# Side-chain requirements of a minibinder against Butyrivibrio FliS

The helical face of the flagellar protein FliS from Butyrivibrio posed a problem of mixed chemistry. A binder had to cover a patch of leucine, isoleucine and alanine side chains while accommodating the tyrosines, asparagines and acidic residues around it. All structures and binding effects described here were model predictions, and experiments might show otherwise.

The target sequence was: MTQEKKQEFTLKISQANKTQLITILYEMVIEYLNDAIDEIGIGKKDEADKYIGYAQSCIDELIRSLNLSYELAKNLHAIYIFSKKELMVAGVNYSSHKIWRVVQNFKCLKEAYKEIEKYDTSSPMMGNTQKVYTGLTYGRHCLNEDLAMVCANRGYMA

The starting design, a 66-residue minibinder, was: NDDDDEEIEELLKELASLLGFGDSKSPEIKRAIQEQFGPKVPSKPELLKKFLKVLIKFAKTIKALQ

Folding the sequences together gives this model.
């Protein structure tokens, strides 16, 4: 992911309501997994492992956002868990096709969530938004600490 | 109002059926949706109908991914 893209995500997160944060996480999963596919294609397995790991961290945050007392959340949970298992297997055998299928699934989820966010009229809550911002930018998602993202983007552009 | 309420109930019934909710009641489904997606349930019937249709498409997507 480019440094410019990371800054774009950081700004989006600071302004997001709860529904928009879910869409941002979907976008981050897609971006990291496309980076992993690209690195596999040029034989850089260690870089692919890193991007798969970042995507796994984004999915972990999606799982934490669920209220599992509701059936819809249980269904989403099953999709997220299946995706994590598929990515674990892809991190062993470096199957770009398995990663690509996970990307397609998250693209479908993102499109549905973007329609839902149109109905979210709440402004971002500053207290909660700051904690979510810190977790997304300084946590396992590595938006601010990813010097390798700059290096990966140089290879990605090749 | 009454026509909108009937269509909204049909949409909630379809959503519950797609997700395997047998006797789930409309207020419980609305509350679950609001808690998971963060917005208040739209008060205007036209917006609520569109929102429920989006969720039905989402549930169908989830089912197709299985």
């Amino acid at each position: 992911m480019t440094q410019e893209k990371k800054q774009e995500f950081t700004l989006k997160i600071s302004q997001a309501n709860k529904t928009q944060l879910i869409t941002i996480l979907y976008e981050m999963v897609i971006e990291y997994l496309n980076d992993a596919i690209d690195e596999i294609g040029i034989g850089k397995k260690d870089e692919a492992d890193k991007y798969i790991g970042y995507a796994q961290s984004c999915i972990d945050e999606l799982i934490r956002s669920l209220n599992l007392s509701y059936e819809l959340a249980k269904n989403l949970h099953a999709i997220y868990i299946f995706s994590k298992k598929e990515l674990m297997v892809a991190g062993v055998n470096y199957s770009s096709h398995k990663i690509w299928r996970v990307v397609q699934n998250f693209k479908c989820l993102k499109e549905a969530y973007k329609e839902i966010e149109k109905y979210d009229t709440s402004s971002p809550m500053m207290g909660n938004t700051q904690k979510v911002y810190t977790g997304l930018t300084y946590g396992r998602h590595c938006l601010n600490e990813d010097l390798a993202m700059v290096c990966a983007n140089r290879g990605y552009m090749a | 109002n009454d026509d909108d309420d009937e269509e909204i109930e049909e949409l909630l019934k379809e959503l519950a059926s797609l997700l395997g909710f047998g006797d789930s009641k409309s207020p419980e489904i609305k509350r679950a949706i609001q808690e998971q997606f963060g917005p208040k349930v739209p008060s205007k019937p036209e917006l609520l109908k569109k929102f429920l249709k989006v969720l039905i498409k989402f549930a169908k997507t989830i089912k197709a991914l299985q």

The binder's third helix lay along the nonpolar patch, which included target Leu72, Leu76, Ile79 and Ile116, while its second helix reached target Tyr70. Each mutant was made from, and compared with, the best design so far, termed the parent.

## The nonpolar patch and its margins

The first mutant changed binder valine 54 to arginine, isoleucine 62 to phenylalanine and leucine 65 to asparagine. Val54 had touched target Glu115 and Ile116, and the other two shared target Ile79. The set was classified as affinity-reducing in the prediction. No reliable pose emerged, though crowding at 62 and lost nonpolar surface at 65 were plausible causes.

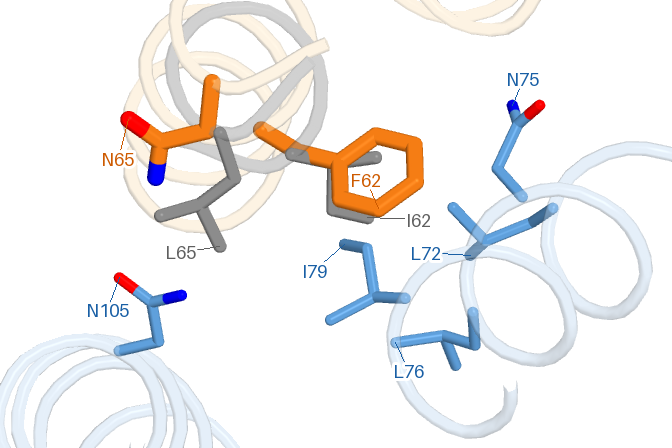
Isoleucine 62 to phenylalanine and leucine 65 to asparagine, overlaid on the parent's pose, with old side chains gray, new ones orange and target residues, including Leu76, Ile79 and Asn105, blue. Only one of the repeated predictions is pictured each time, with dashes for its possible hydrogen bonds; the text goes by what most predictions agree on, which may be fewer bonds.

In the second helix, glutamate 35 to aspartate was paired with phenylalanine 37 to aspartate. Glu35 had hydrogen-bonded to target Asn67 and Tyr70, while Phe37 lay against target Leu72, Tyr113 and Ile116. The binder was now predicted to bind less readily. Its placement was uncertain, but burying a carboxylate among those nonpolar groups would probably be costly.

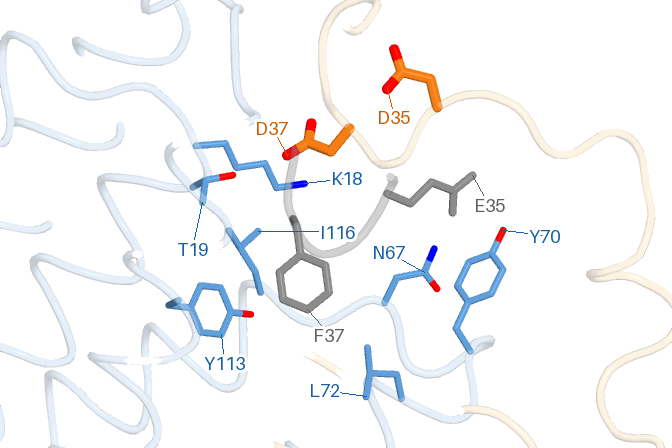
Glutamate 35 to aspartate and phenylalanine 37 to aspartate, overlaid on the parent's pose near target Tyr70, Leu72 and Ile116.

Phenylalanine 37 to tyrosine and phenylalanine 58 to methionine altered two rings that both met target Leu72 and Tyr113. Relative to the parent, the modelled interaction was weaker. With no dependable structure, a buried hydroxyl at 37 and a missing ring at 58 both remained possible explanations.

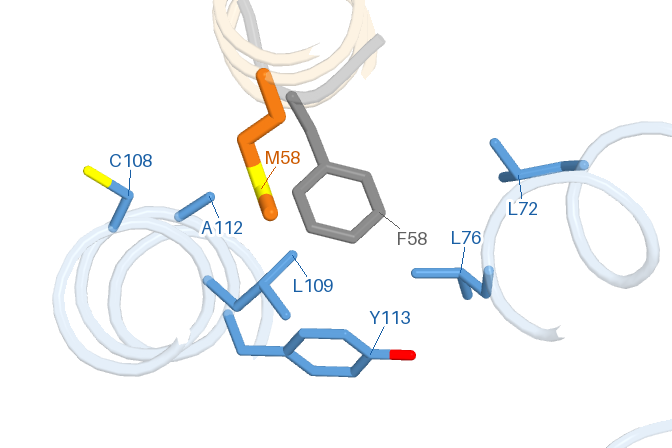
Phenylalanine 58 to methionine, overlaid on the parent's pose near target Leu72, Leu76 and Tyr113.

Phenylalanine 21 to isoleucine replaced a loop residue touching target Glu71, and leucine 65 to tryptophan replaced one touching target Ile79 and Asn105. The pair was predicted to be affinity-reducing. The complex was poorly defined; the indole may have been too large for its site.

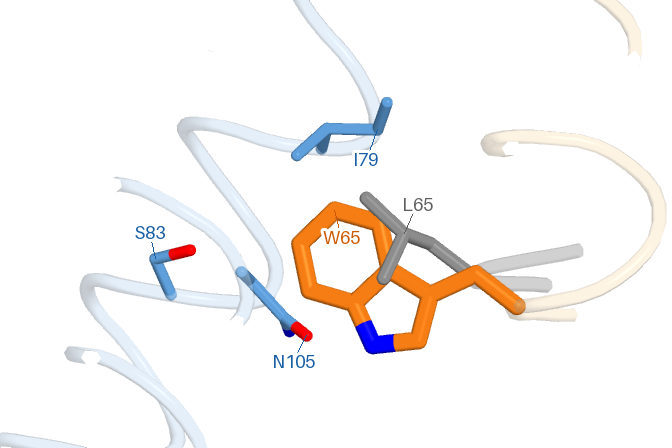
Leucine 65 to tryptophan, overlaid on the parent's pose near target Ile79, Ser83 and Asn105.

Phenylalanine 21 to leucine, again beside target Glu71, came with leucine 47 to lysine, where the leucine had only grazed target Tyr119. This binder was predicted to bind far more readily and became the parent. Leu21 made no persistent contact, Lys47 rested against target Tyr119, and binder Ala59 gained contact with target Leu72. Lysine can lay its methylenes along a ring while keeping its charge solvated, which may have suited this acidic margin, although neither substitution was tested alone.

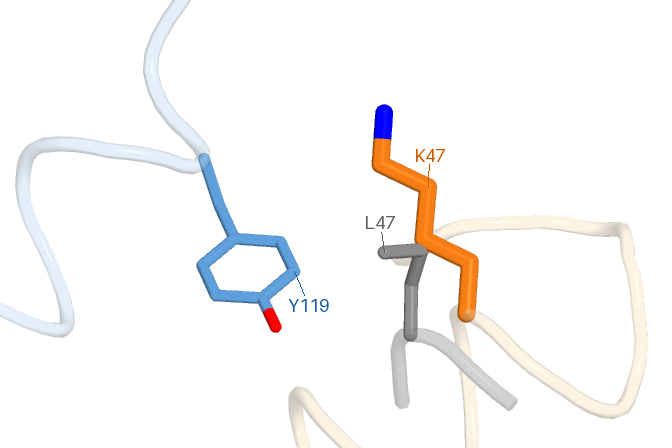
Leucine 47 to lysine beside target Tyr119.

## The third helix and its neighbours

Phenylalanine 37 to leucine was combined with lysine 50 to tryptophan and lysine 63 to valine. Phe37 had covered target Leu72 and Ile116, whereas both lysines merely brushed the target. The computed interaction was much weaker than the parent's. No clear pose was obtained, but leucine may have underfilled the ring's space.

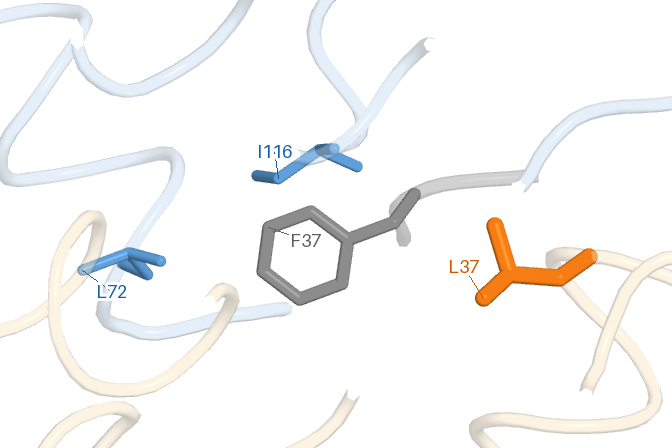
Phenylalanine 37 to leucine, overlaid on the parent's pose near target Leu72 and Ile116.

Lysine 50 to aspartate, at the fringe of target Tyr119, accompanied isoleucine 62 to asparagine, amid target Leu72, Asn75, Leu76 and Ile79. The prediction classed this mutant as strongly affinity-reducing. Its contacts could not be trusted, though an amide would probably shed water at 62 with little compensation.

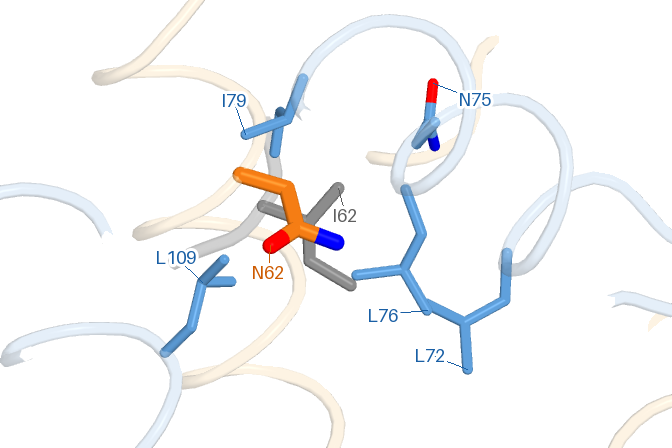
Isoleucine 62 to asparagine among target Leu72, Asn75, Leu76 and Ile79.

Another mutant carried leucine 19 to glutamine, valine 54 to methionine and glutamine 66 to asparagine. Leu19 had touched target Leu72, Val54 had met target Glu115 and Ile116, and Gln66 had hydrogen-bonded to target Asn75. It was expected to bind much less readily. Three separate contacts were altered, and the uncertain structure could not show which mattered.

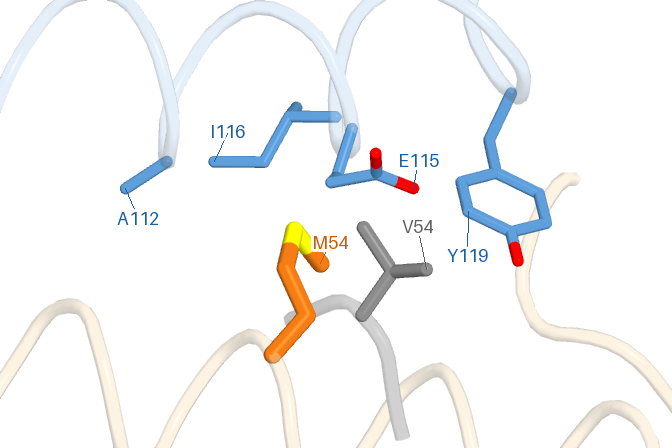
Valine 54 to methionine near target Glu115, Ile116 and Tyr119.

Alanine 32 to leucine, leucine 55 to alanine and lysine 63 to glycine followed. Of the original residues, only Leu55 had made substantial contact, with target Ile116. The modelled interaction became far weaker. None of the new residues held a steady contact. Binder Glu35 lost its hydrogen bond to target Tyr70 and binder Pro39 left target Tyr119 and Asp120, although binder Gln66 gained a bond to the backbone of target Asn75. These scattered changes suggested that the binder had shifted.

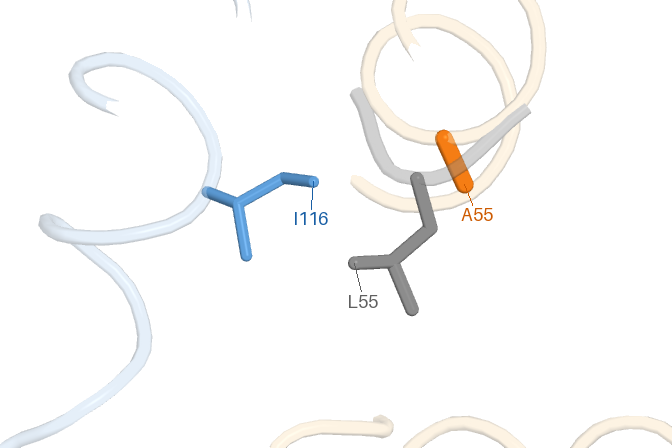
Leucine 55 to alanine beside target Ile116.

Leucine 19 to methionine, valine 54 to arginine and leucine 65 to phenylalanine changed residues touching target Leu72, Ile116 and Ile79, respectively. The predicted effect was strongly affinity-reducing. Met19 formed a backbone hydrogen bond with target Glu71. Arg54 gained a salt bridge to target Glu115 and a hydrogen bond to target Tyr119, but left target Ile116 and approached the like charge of target Lys118. Phe65 lacked leucine's contact with target Cys108, binder Phe58 left target Leu72, and binder Gln66 lost its bond to target Asn75. The new polar bonds apparently did not repay the disturbed packing.

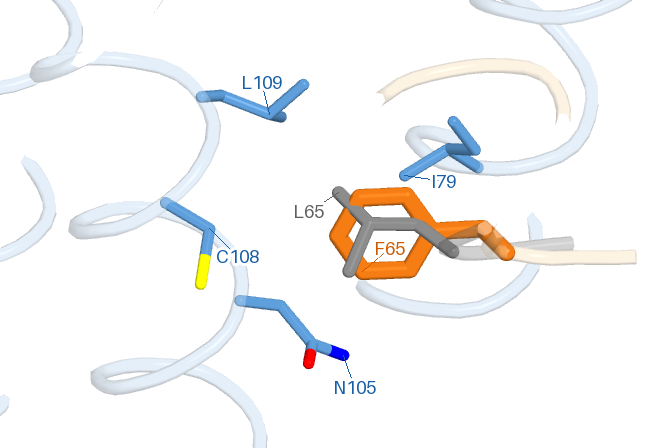
Leucine 65 to phenylalanine near target Ile79, Asn105, Cys108 and Leu109.

Phenylalanine 58 to arginine was joined to leucine 65 to phenylalanine. Phe58 had sat among target Leu72, Leu76, Ala112, Tyr113 and Ile116, with Leu65 further along at target Leu109. The binder was predicted to engage far less readily. It had no convincing placement, perhaps because a charge had entered the middle of the nonpolar patch.

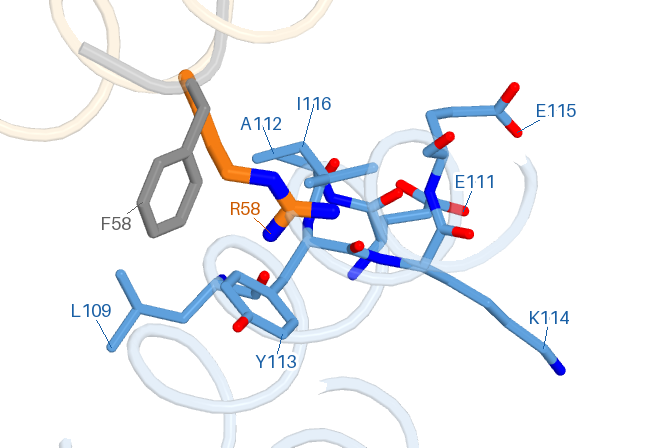
Phenylalanine 58 to arginine, overlaid on the parent's pose near target Ala112, Tyr113 and Ile116.

## The surface around target Tyr70 and Leu72

Glutamine 36 to leucine and isoleucine 62 to glycine replaced one residue lying on target Tyr70 and another spanning target Leu72 to Ile79. Against the parent, the computed interaction was much weaker. The pose was unresolved, but glycine would be expected both to leave a cavity and to loosen the helix.

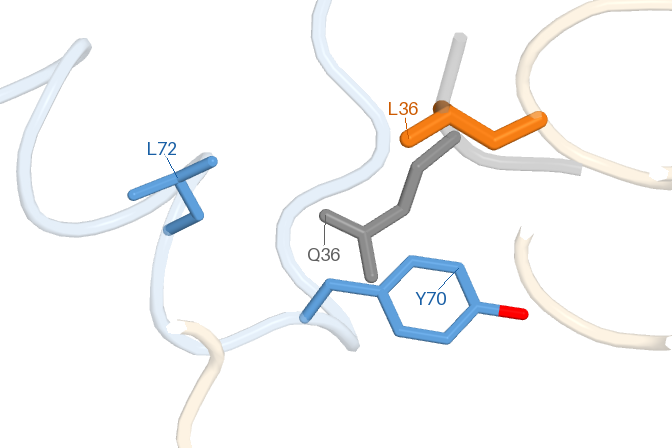
Glutamine 36 to leucine, overlaid on the parent's pose near target Tyr70 and Leu72.

Phenylalanine 37 to leucine and isoleucine 62 to tyrosine altered two residues that shared target Leu72. This mutant was classed as strongly affinity-reducing in the prediction. Without a reliable geometry, it could only be inferred that one side chain was too small, the other too bulky, or both.

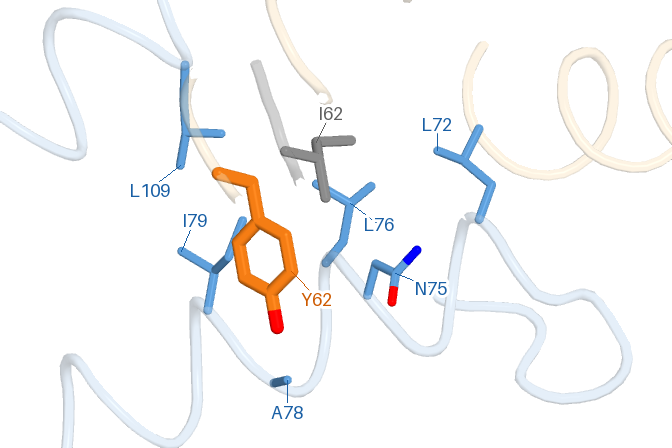
Isoleucine 62 to tyrosine among target Leu72, Asn75, Leu76 and Ile79.

Leucine 19 to methionine was then paired with leucine 21 to valine. Leu19 had touched target Leu72, while Leu21 had no lasting partner. The binder was predicted to bind more readily, and both substitutions were carried forward. Met19 made a backbone-to-backbone hydrogen bond with target Glu71 and Val21 reached target Tyr70, although binder Phe58 left target Leu72. A resettled loop may have explained the gain. The result also suggested that the earlier Met19 mutant had suffered from its Arg54 or Phe65.

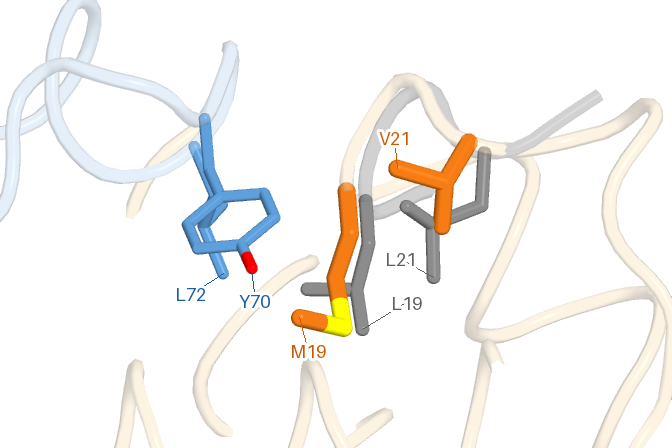
Leucine 19 to methionine and leucine 21 to valine near target Tyr70 and Leu72.

## The contact faces of the second and third helices

Glutamate 28 to asparagine, threonine 61 to valine and isoleucine 62 to asparagine were made together. Glu28 had no stable contact, Thr61 had touched target Cys108, and Ile62 had occupied its site beside target Leu76. Relative to the new parent, the modelled interaction was far weaker. No trustworthy pose resulted, and polarity at 62 was again a likely cause.

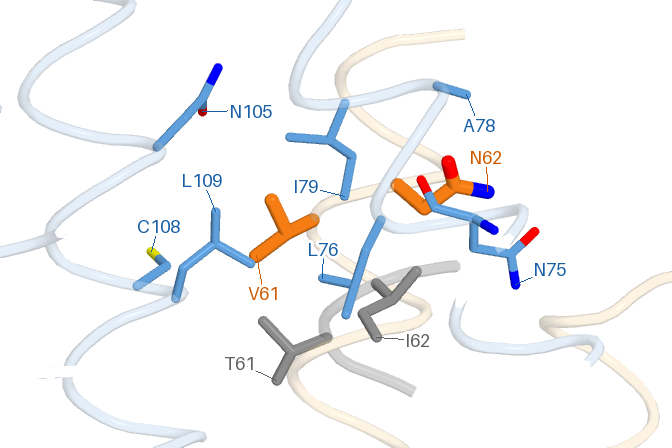
Threonine 61 to valine and isoleucine 62 to asparagine near target Leu76, Ile79 and Cys108.

Glutamate 28 to asparagine was also combined with glutamate 35 to aspartate and glutamine 36 to asparagine. Glu35 had hydrogen-bonded to target Tyr70, and Gln36 had lain against it. The set was predicted to be affinity-enhancing, and this mutant became the parent. Asn28 had no steady partner, Asn36 stayed on the tyrosine, and Asp35 kept the hydrogen bond while adding packing. The backbone of binder Phe37 gained a hydrogen bond to target Tyr113, whereas binder Lys63 lost a salt bridge to target Glu71. Shorter side chains may have let the second helix sit closer, which pointed to Asp37 as the likelier liability in the earlier Asp35 mutant.

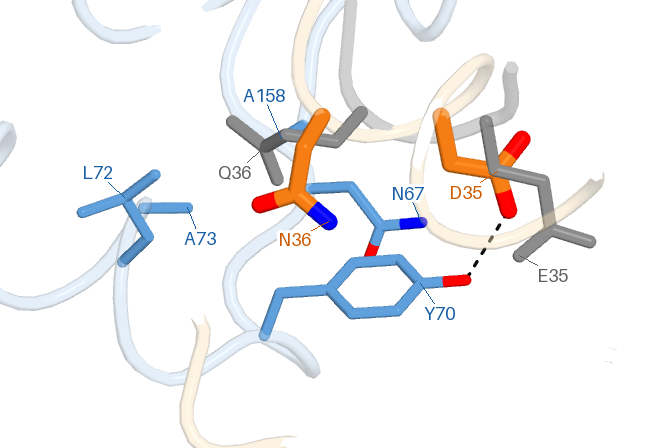
Glutamate 35 to aspartate and glutamine 36 to asparagine near target Asn67, Tyr70 and Ala73.

Alanine 32 to leucine, threonine 61 to valine and isoleucine 62 to asparagine changed residues resting on target Tyr70, Cys108 and Leu76, respectively. The binder was expected to bind far less readily. Like the other Asn62 mutants, it could not be placed with confidence, consistent with a need for nonpolar packing there.

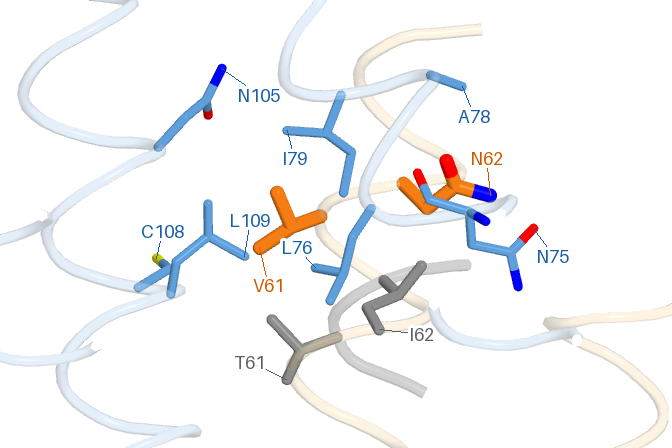
Threonine 61 to valine and isoleucine 62 to asparagine beside target Asn75, Leu76 and Cys108.

Alanine 32 to leucine, beside target Tyr70, also appeared with phenylalanine 51 to isoleucine and phenylalanine 58 to isoleucine. Phe51 had met target Tyr119, and Phe58 had covered target Leu109, Ala112, Tyr113 and Ile116. The computed interaction was much weaker than the parent's. The arrangement was uncertain, but branched aliphatic groups probably could not replace the broad faces of the rings.

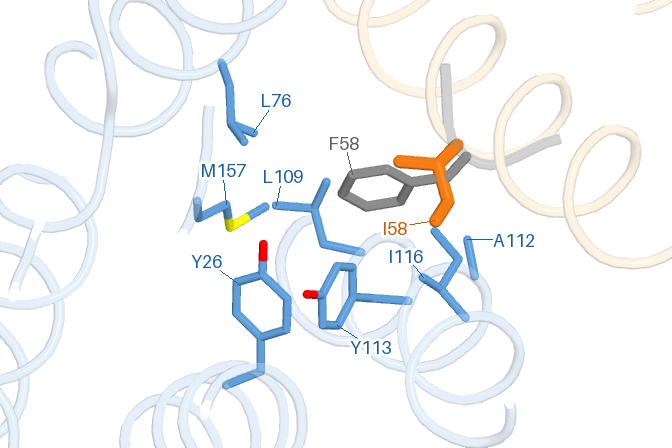
Phenylalanine 58 to isoleucine, overlaid on the parent's pose near target Leu109, Ala112, Tyr113 and Ile116.

## The interface as a whole

The best design carried Met19, Val21, Asn28, Asp35, Asn36 and Lys47. It had a confidently modelled interface and was predicted to bind far better than the starting design.

Its sequence was: NDDDDEEIEELLKELASLMGVGDSKSPNIKRAIQDNFGPKVPSKPEKLKKFLKVLIKFAKTIKALQ

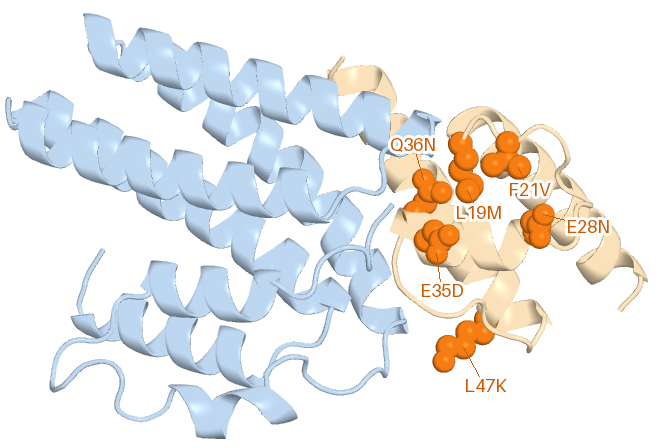
The final complex, with the target pale blue, the binder pale orange and side chains that differ from the start as orange spheres.

Because substitutions always came in groups, the preferences of single positions remained inferences. The predictions favored keeping the binder's nonpolar core: phenylalanine at 37 and 58 around target Ile116, isoleucine at 62 and leucine at 65 around target Ile79, and Phe51, Val54 and Leu55 alongside. They disfavored mutants that put charge or polarity into this core, trimmed its side chains, or introduced aromatic rings at 62 or 65.

The predicted gains came at the margins. There the favored binder offered lysine at 47 to target Tyr119, surrounded target Tyr70 with alanine at 32, valine at 21 and short polar residues at 35 and 36, and met target Glu71 through the backbone of Met19.